Student: The target is the AbiEi antitoxin, a transcriptional regulator of a type IV toxin-antitoxin system from Methylobacteriaceae.

Target sequence: MAPPLSPLRLELMRRMQAGAAAGQVFTWSDFADLGPHEIVERHLLRLAAVGETAYEASRKSGDWEPFFADFRVMRVARGIYYSPVRNRMTKRPTVPMAENVVAAVVSRLGGRWLVPPEAAAHELGITNLVPARLVVETDLRLQPISLGNRTIEFQTRSARRLHWAGRAGGVVVQALAWAKDLLTGSGDEEERIRIRRCVSRHLSSEKGAEAVAELQACVALVEDWMRDQIDLAMEEAGLDPVFIPSWQTEATGDGEGPDPDETPSGPRP

Starting minibinder: GFFKLLKRFAKKYGLSKEQEKFLFNQFKPFNDPNLTPKDFFKVAKKARKKFPDIDPFFFYDLFDEYFVR

Computed backbone of the complex, before any changes:
């Protein structure tokens, strides 16, 4: 039984550092090729214990150079590890992306979770604000997680309310939910155009195709105002609407159609 | 104590007599058990500037053994 601590320890640090700029988090299973669970987890726990002690020393002294030089492994939650990088603006250690932490925690426990509206809006570029508090809907009972200046809180929900969890369409639904007042109420026309442009860019992208298909397939789960906004965003991009059939779009361009309570004409899947 | 660990780790990581003497003299004013992580970092920073070829795991493992374990 050779003492392989240095090679294993080096490779763990190297891989975590490689994901650091992307805000990636890691569990033991990301390193299963390096050894069995007990061995890998023991090394990760040791690396994090050392890193946390060095972090506290640097926090107290104000000198972060030693931490970044040698000690950049932290634990954000039970069994979940990361390597901080130096923030360009603050010069302090970064924290991982909240969505990566949530995905890792919930996935490990076999649960489902719904991306928060503000996080979805940020993903689409609708907002640059990163809220201090994220409330994540999940089917699990979880304690809050501290993430630097931010807190991830969880609300337990039934499976019915988590329909969009893990679905590409859910990002669109949640982002629009965040923007509802801006799109339908308080926002001005410039803001509405900007937001719709963000949605259009996302739906037109390679990643957006799955979202479009899911939104079409689940039309009953998309509110009327939201369907309108999605189709307007597609129109502004020069693309076919998602919810209004092209034959209906051609016929309804004049606007004064039947009572909204009537069953729509034409086939519905 | 710390100085026993310092001597042991200096041998393990193959530090020269000059390197070991420098480290001993730099840590001496902080007197075990009063050595803090802040003081350790000060000495480690100086030592790395003066002797850049010291194995970085020398300081890591010394810090781990004294402050974490």
């Amino acid at each position: 039984m050779a003492p392989p601590l240095s090679p294993l320890r080096l490779e763990l640090m190297r891989r975590m550092q490689a994901g650091a700029a992307a805000g990636q988090v890691f569990t033991w299973s990301d390193f299963a090729d390096l050894g069995p669970h007990e061995i890998v987890e023991r090394h990760l726990l040791r690396l994090a214990a050392v890193g946390e002690t060095a972090y506290e020393a640097s926090r107290k002294s104000g000198d972060w150079e030693p931490f970044f030089a040698d000690f950049r492994v932290m634990r954000v939650a039970r069994g979940i590890y990361y390597s901080p990088v130096r923030n360009r603006m603050t010069k302090r250690p970064t924290v991982p992306m909240a969505e990566n932490v949530v995905a890792a925690v919930v996935s490990r426990l076999g649960g489902r979770w719904l991306v928060p509206p503000e996080a979805a809006a940020h993903e689409l570029g609708i907002t640059n604000l990163v809220p201090a508090r994220l409330v994540v809907e999940t089917d699990l009972r979880l304690q809050p997680i501290s993430l630097g200046n931010r807190t991830i809180e969880f609300q337990t929900r039934s499976a019915r309310r988590l329909h969009w969890a893990g679905r590409a369409g859910g990002v669109v639904v949640q982002a629009l939910a965040w923007a509802k007042d801006l799109l339908t109420g308080s926002g001005d026309e410039e803001e509405r155009i900007r937001i719709r442009r963000c949605v259009s860019r996302h739906l037109s992208s390679e990643k957006g195709a799955e979202a479009v298909a899911e939104l079409q397939a689940c039309v009953a789960l998309v509110e009327d105002w939201m369907r309108d906004q999605i189709d307007l965003a597609m129109e502004e991009a020069g693309l076919d609407p998602v919810f209004i059939p092209s034959w209906q779009t051609e016929a309804t361009g004049d606007g004064e159609g039947p009572d909204p309570d009537e069953t729509p004409s034409g086939p519905r899947p | 104590g710390f100085f026993k660990l310092l001597k042991r780790f200096a041998k393990k990581y193959g530090l020269s007599k000059e390197q070991e003497k420098f480290l001993f003299n730099q840590f001496k004013p902080f007197n075990d058990p009063n050595l803090t992580p802040k003081d350790f970092f000060k000495v480690a920073k100086k030592a790395r500037k003066k002797f850049p070829d010291i194995d970085p795991f020398f300081f890591y493992d010394l810090f781990d053994e004294y402050f974490v374990r």

Tutor: Every structure and outcome here is computed, and none is measured.

Student: The opening mutation is F57I, in the binder's fourth helix, where F57 rests against target R9, L10 and M13. How does it fare?

Tutor: It scores far below the starting design, which remains the parent sequence. No reliable pose emerges. Isoleucine may cover this patch less well than the ring, at least in this sequence.

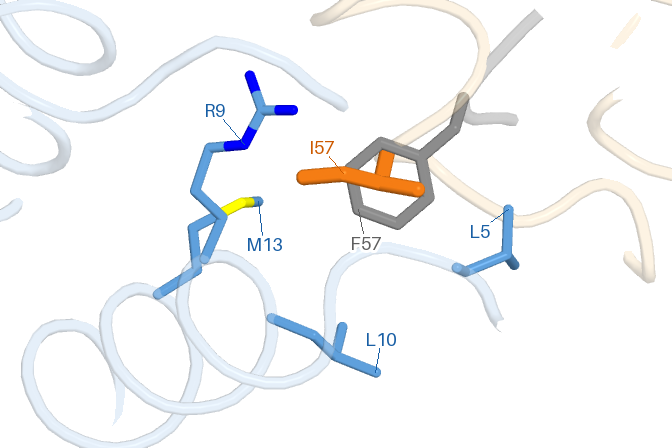
F57I beside target L5, R9, L10 and M13, with the old side chain gray, the new one orange and target residues blue. Dashes in these pictures mark polar contacts in a single prediction; the text goes by what most predictions agree on, which may be fewer bonds.

Student: What about F41Y? Binder F41, in the third helix, contacts target A54, A57, P66 and F71.

Tutor: That lands far below the parent sequence, with no trustworthy placement. The added hydroxyl probably fits poorly among these nonpolar neighbors.

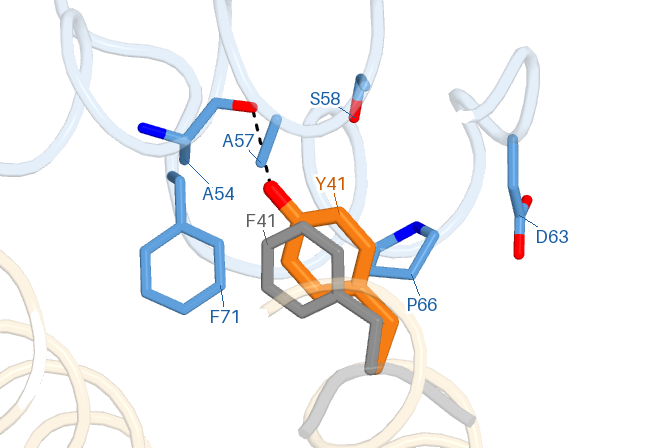
F41Y near target A54, A57, P66 and F71.

Student: Y60, in the fourth helix, lies against target L47, V50 and F71. What does Y60W do?

Tutor: It scores far below the parent sequence, and the binder's position becomes uncertain. Tryptophan may be too bulky for the space.

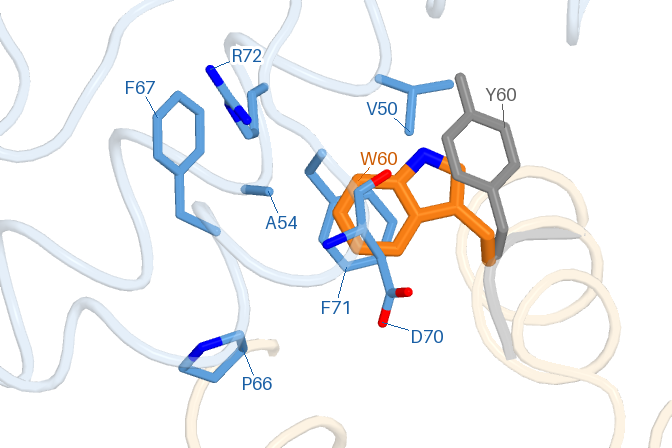
Y60W with target V50, D70 and F71.

Student: And F41L, replacing the ring that meets target A54, A57, P66 and F71?

Tutor: This scores above the parent sequence and takes its place. Leucine keeps A54, P66 and F71 but lets go of A57, as does binder P37. Binder K45 gains a salt bridge to target D63 and contacts with E65 and P66. A smaller hydrophobic side chain may let the helix settle more favorably.

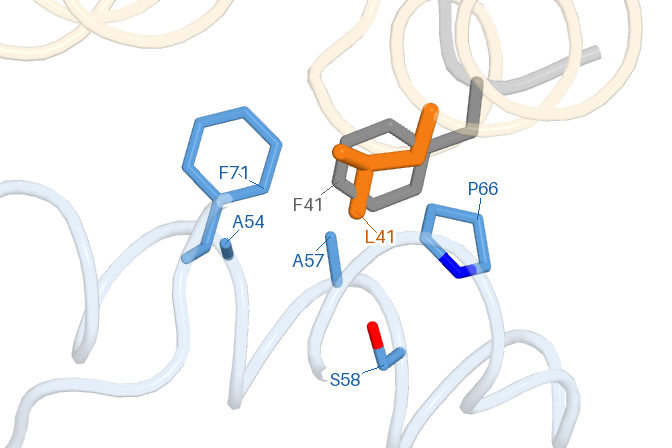
F41L among target A54, A57, P66 and F71.

Student: Binder R69, at the chain's end, sits near another positive charge, target R46. How does R69Y do?

Tutor: It falls far below the parent sequence, without a dependable pose. Removing a like charge might seem helpful, and the contacts don't explain the drop.

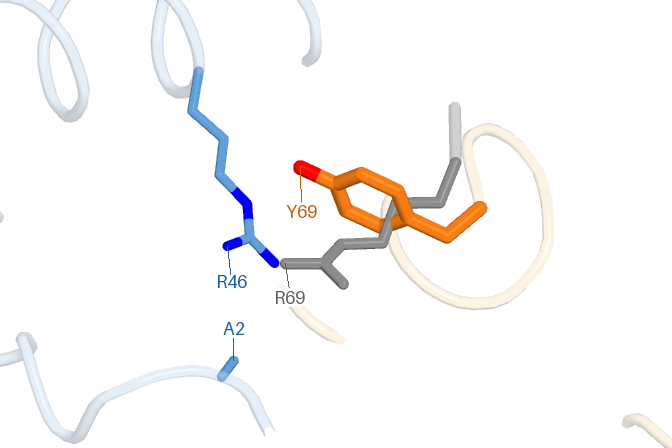
R69Y near target A2 and R46.

Student: P37, in the third helix, now only grazes target A57. What happens with P37F?

Tutor: The score is far below the parent sequence's, and the docking is unresolved. A large ring could crowd the target, or proline may help shape the start of this helix.

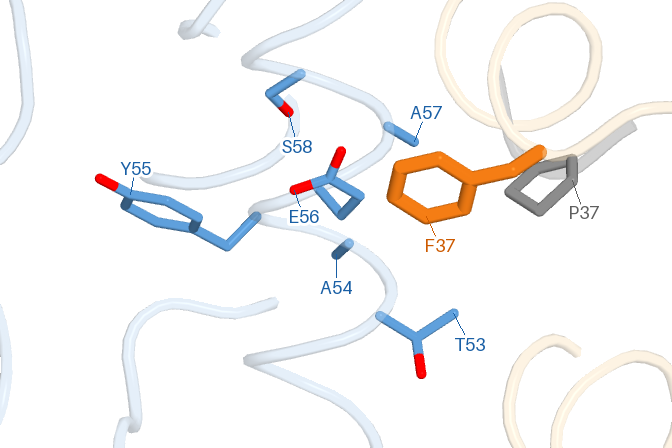
P37F beside target T53, A54 and A57.

Student: F57I comes up again, now with L41 present. The binder's F57 still touches target R9, L10 and M13.

Tutor: This time it scores level with the parent sequence, so F57 stays. Isoleucine meets S6, R9 and M13, while binder P56 picks up L10 and F59 reaches F71. Only position 41 differs from the earlier attempt, so the leucine appears to make the interface more forgiving here.

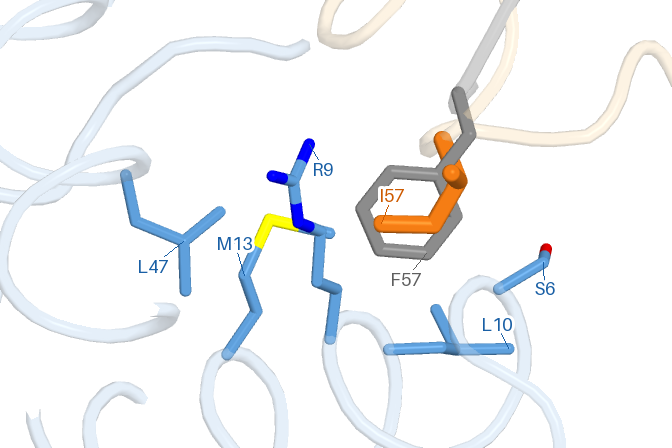
F57I with target S6, R9, L10 and M13.

Student: Binder L41 nestles against target A54, P66 and F71. What of L41V?

Tutor: It scores far below the parent sequence. The binder shifts, valine touches target F67 instead, and binder R48 loses its salt bridge to D70. Valine is probably too short to hold the original arrangement.

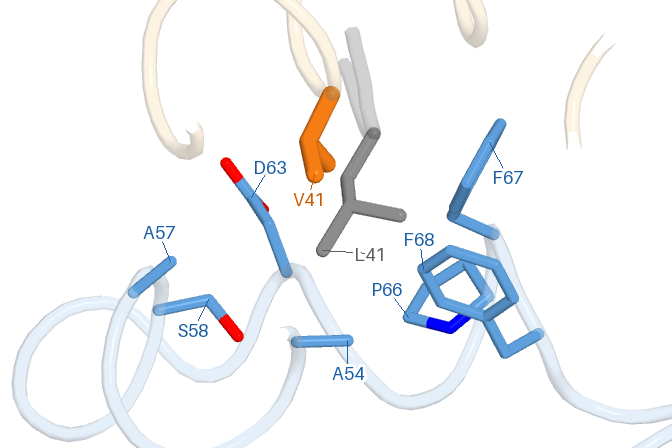
L41V near target A54, P66 and F67.

Student: V68, at the end of the fourth helix, contacts target A49, V50 and T53. How does V68A compare?

Tutor: Far below the parent sequence, with no convincing pose. Alanine presumably leaves too little side chain to cover that patch.

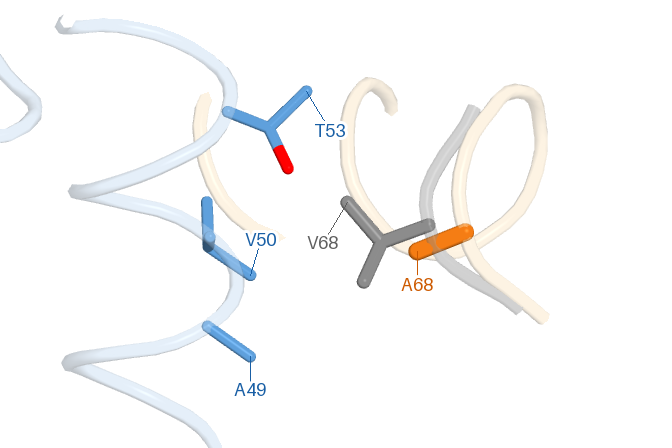
V68A facing target A49, V50 and T53.

Student: And L41M, where the binder's leucine meets target A54, P66 and F71?

Tutor: That scores below the parent sequence. Methionine keeps those partners and adds F67, and binder K45 forms a salt bridge with target E65, so extra contacts don't guarantee a gain. Leucine's compact, less flexible shape may simply fit better.

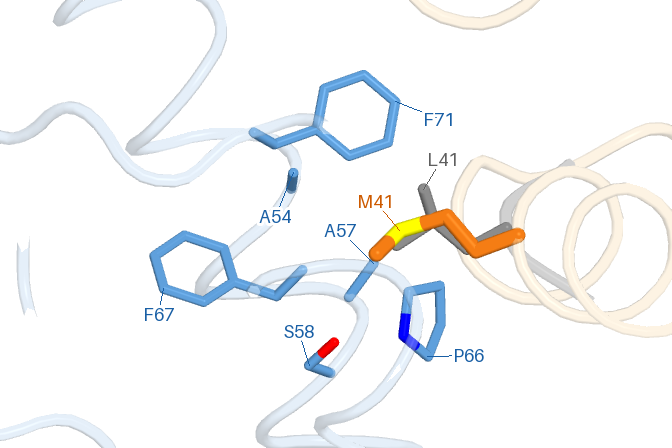
L41M among target A54, P66, F67 and F71.

Student: K38, in the third helix, leans on target S61. What does K38E bring?

Tutor: It scores above the parent sequence and is carried forward alongside L41. Glutamate lies against target A57 and K60, and binder K45 gains a salt bridge to E65. A negative charge plausibly suits the neighborhood of K60 better, although no salt bridge to it appears.

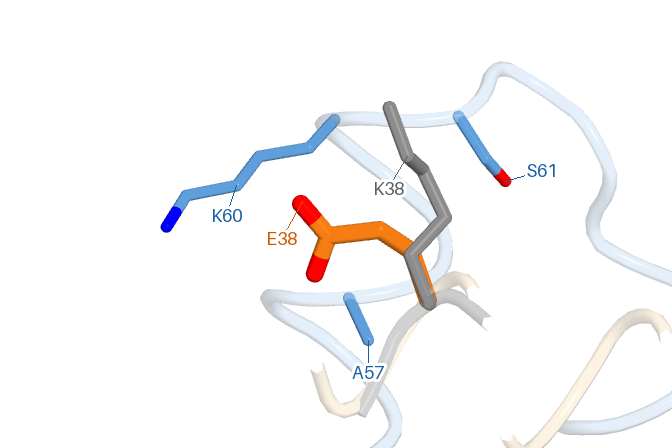
K38E beside target A57, K60 and S61.

Student: R48, also in the third helix, forms a salt bridge with target D70. What about R48N?

Tutor: The variant comes in far below the parent sequence and cannot be placed reliably. Asparagine is short and neutral, so the lost charge pair is a likely cause.

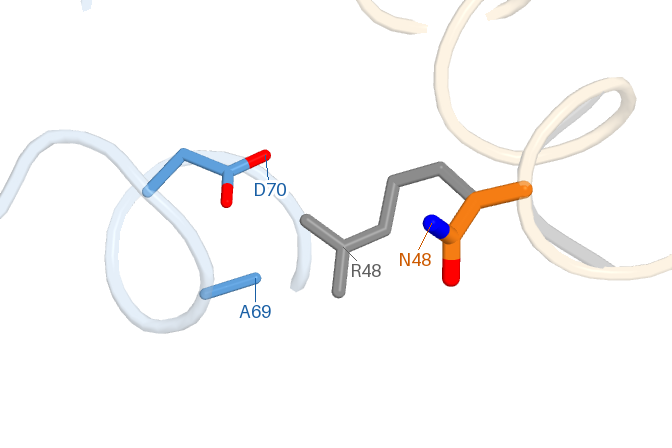
R48N near target A69 and D70.

Student: Y13, in the binder's first helix, has no consistent contact with the target. How does Y13F do?

Tutor: It scores about even with the parent sequence and is not kept. Phenylalanine just brushes target P3, and the hydroxyl seems dispensable.

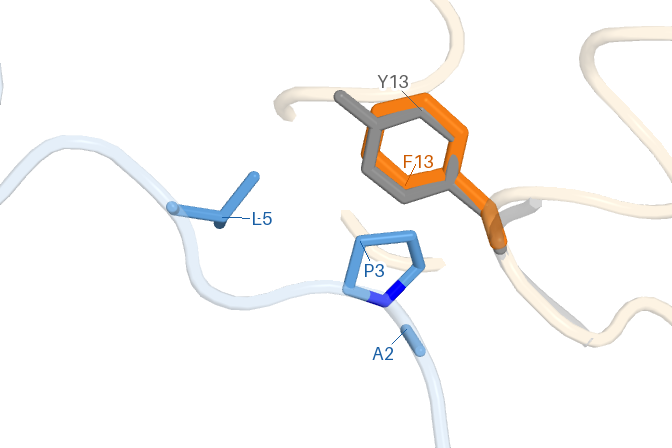
Y13F with target A2, P3 and L5.

Student: Its neighbor K12 only skims target P3. And K12Q?

Tutor: Again the score roughly matches the parent sequence, which stays. Glutamine lightly touches target A2 and P3, suggesting that the positive charge matters little here.

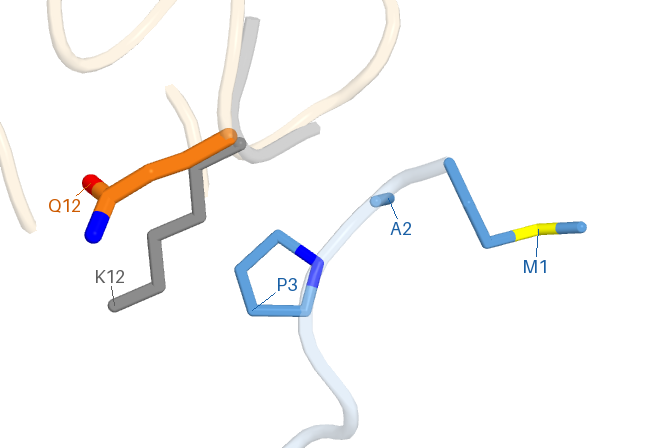
K12Q near target M1, A2 and P3.

Student: F9, in the same helix, makes no lasting target contact. What happens with F9L?

Tutor: It scores on a par with the parent sequence and is set aside. Leucine also stays clear of the target. Elsewhere, binder Y60 gains target L5 and D64 pairs with R9, while binder F57 loses R9 and R69 leaves R46. Those changes may offset one another.

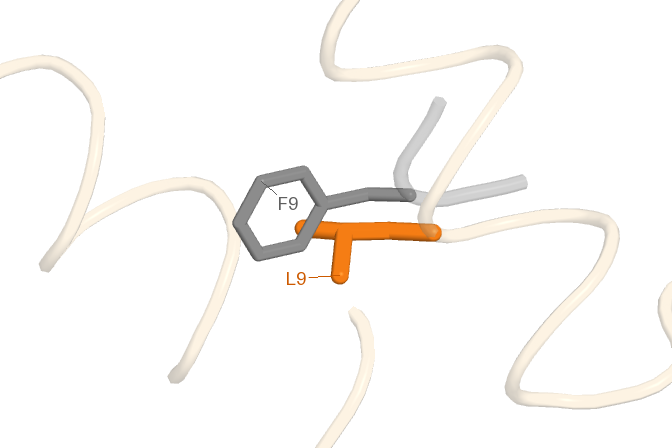
F9L, with no target residue close enough to be drawn.

Student: What about K12F, at the binder lysine that grazes target P3?

Tutor: It drops far below the parent sequence, leaving the pose in doubt. So faint a contact doesn't explain that. Since glutamine is tolerated, this position may prefer a polar side chain.

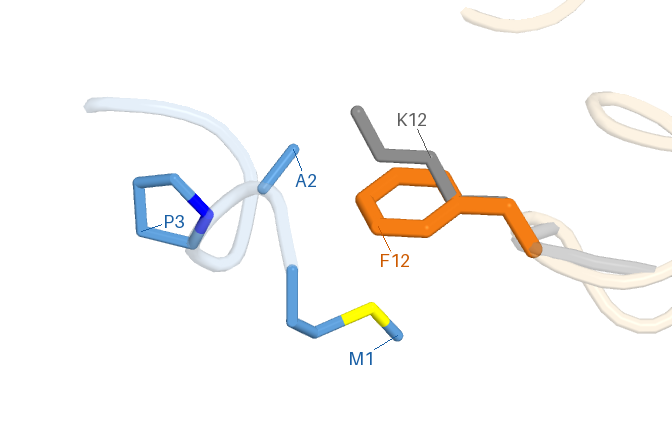
K12F near target M1, A2 and P3.

Student: Binder Y60 now rests on target V50 and F71. How does Y60Q fare?

Tutor: It scores far below the parent sequence, with no credible docking. Glutamine lacks the ring that covers these hydrophobic residues. Given the tryptophan result, both size and ring character probably matter.

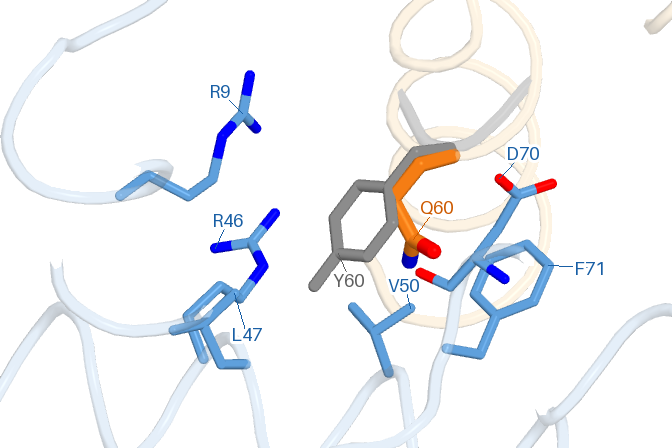
Y60Q with target L47, V50 and F71.

Student: And Y13M, at the binder tyrosine with no regular target partner?

Tutor: That ends up far below the parent sequence, and no firm pose is found. Target contacts offer no explanation. Because phenylalanine is tolerated, a ring here may support the binder's own fold.

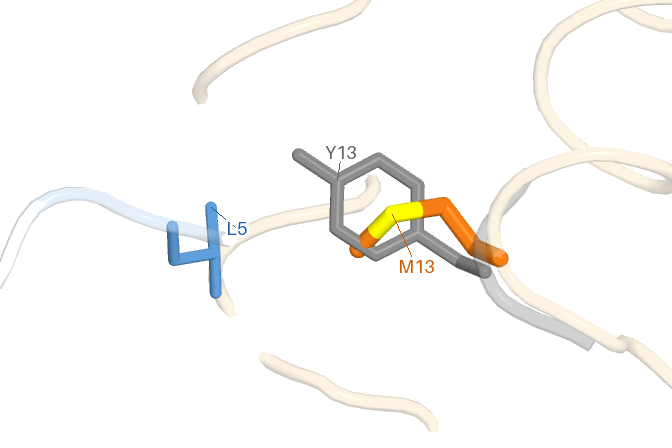
Y13M near target L5.

Student: Which design is best overall?

Tutor: The one carrying K38E/F41L, which scores far above the start and has a confidently predicted interface.

Final sequence: GFFKLLKRFAKKYGLSKEQEKFLFNQFKPFNDPNLTPEDFLKVAKKARKKFPDIDPFFFYDLFDEYFVR

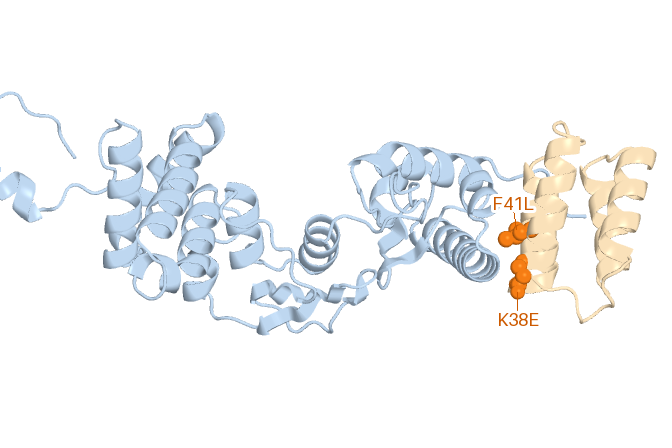
The final complex, with the target pale blue, the binder pale orange and the side chains changed by K38E/F41L as orange spheres.

Student: So what does this target want from a binder?

Tutor: The predictions favor a hydrophobic center supplied by the third and fourth helices. Leucine is the best residue tried at 41, against target A54, P66 and F71. Y60 and F63 cover V50 and F71, and V68 meets A49, V50 and T53, though F63 is never varied. F57 lies on L5, R9 and L10, with isoleucine tolerated only once L41 is present.

Around that center they favor complementary charges: binder E38 near target K60, and R48 paired with D70. Binder K45 also pairs with D63 and E65, D61 with R9, and D64 with R46, but no mutation tests those directly.

They disfavor tyrosine, valine or methionine at 41, tryptophan or glutamine at 60, alanine at 68 and asparagine at 48. The edges need care too, since phenylalanine at 12 or 37, methionine at 13 and tyrosine at 69 each cost the binder a reliable predicted pose.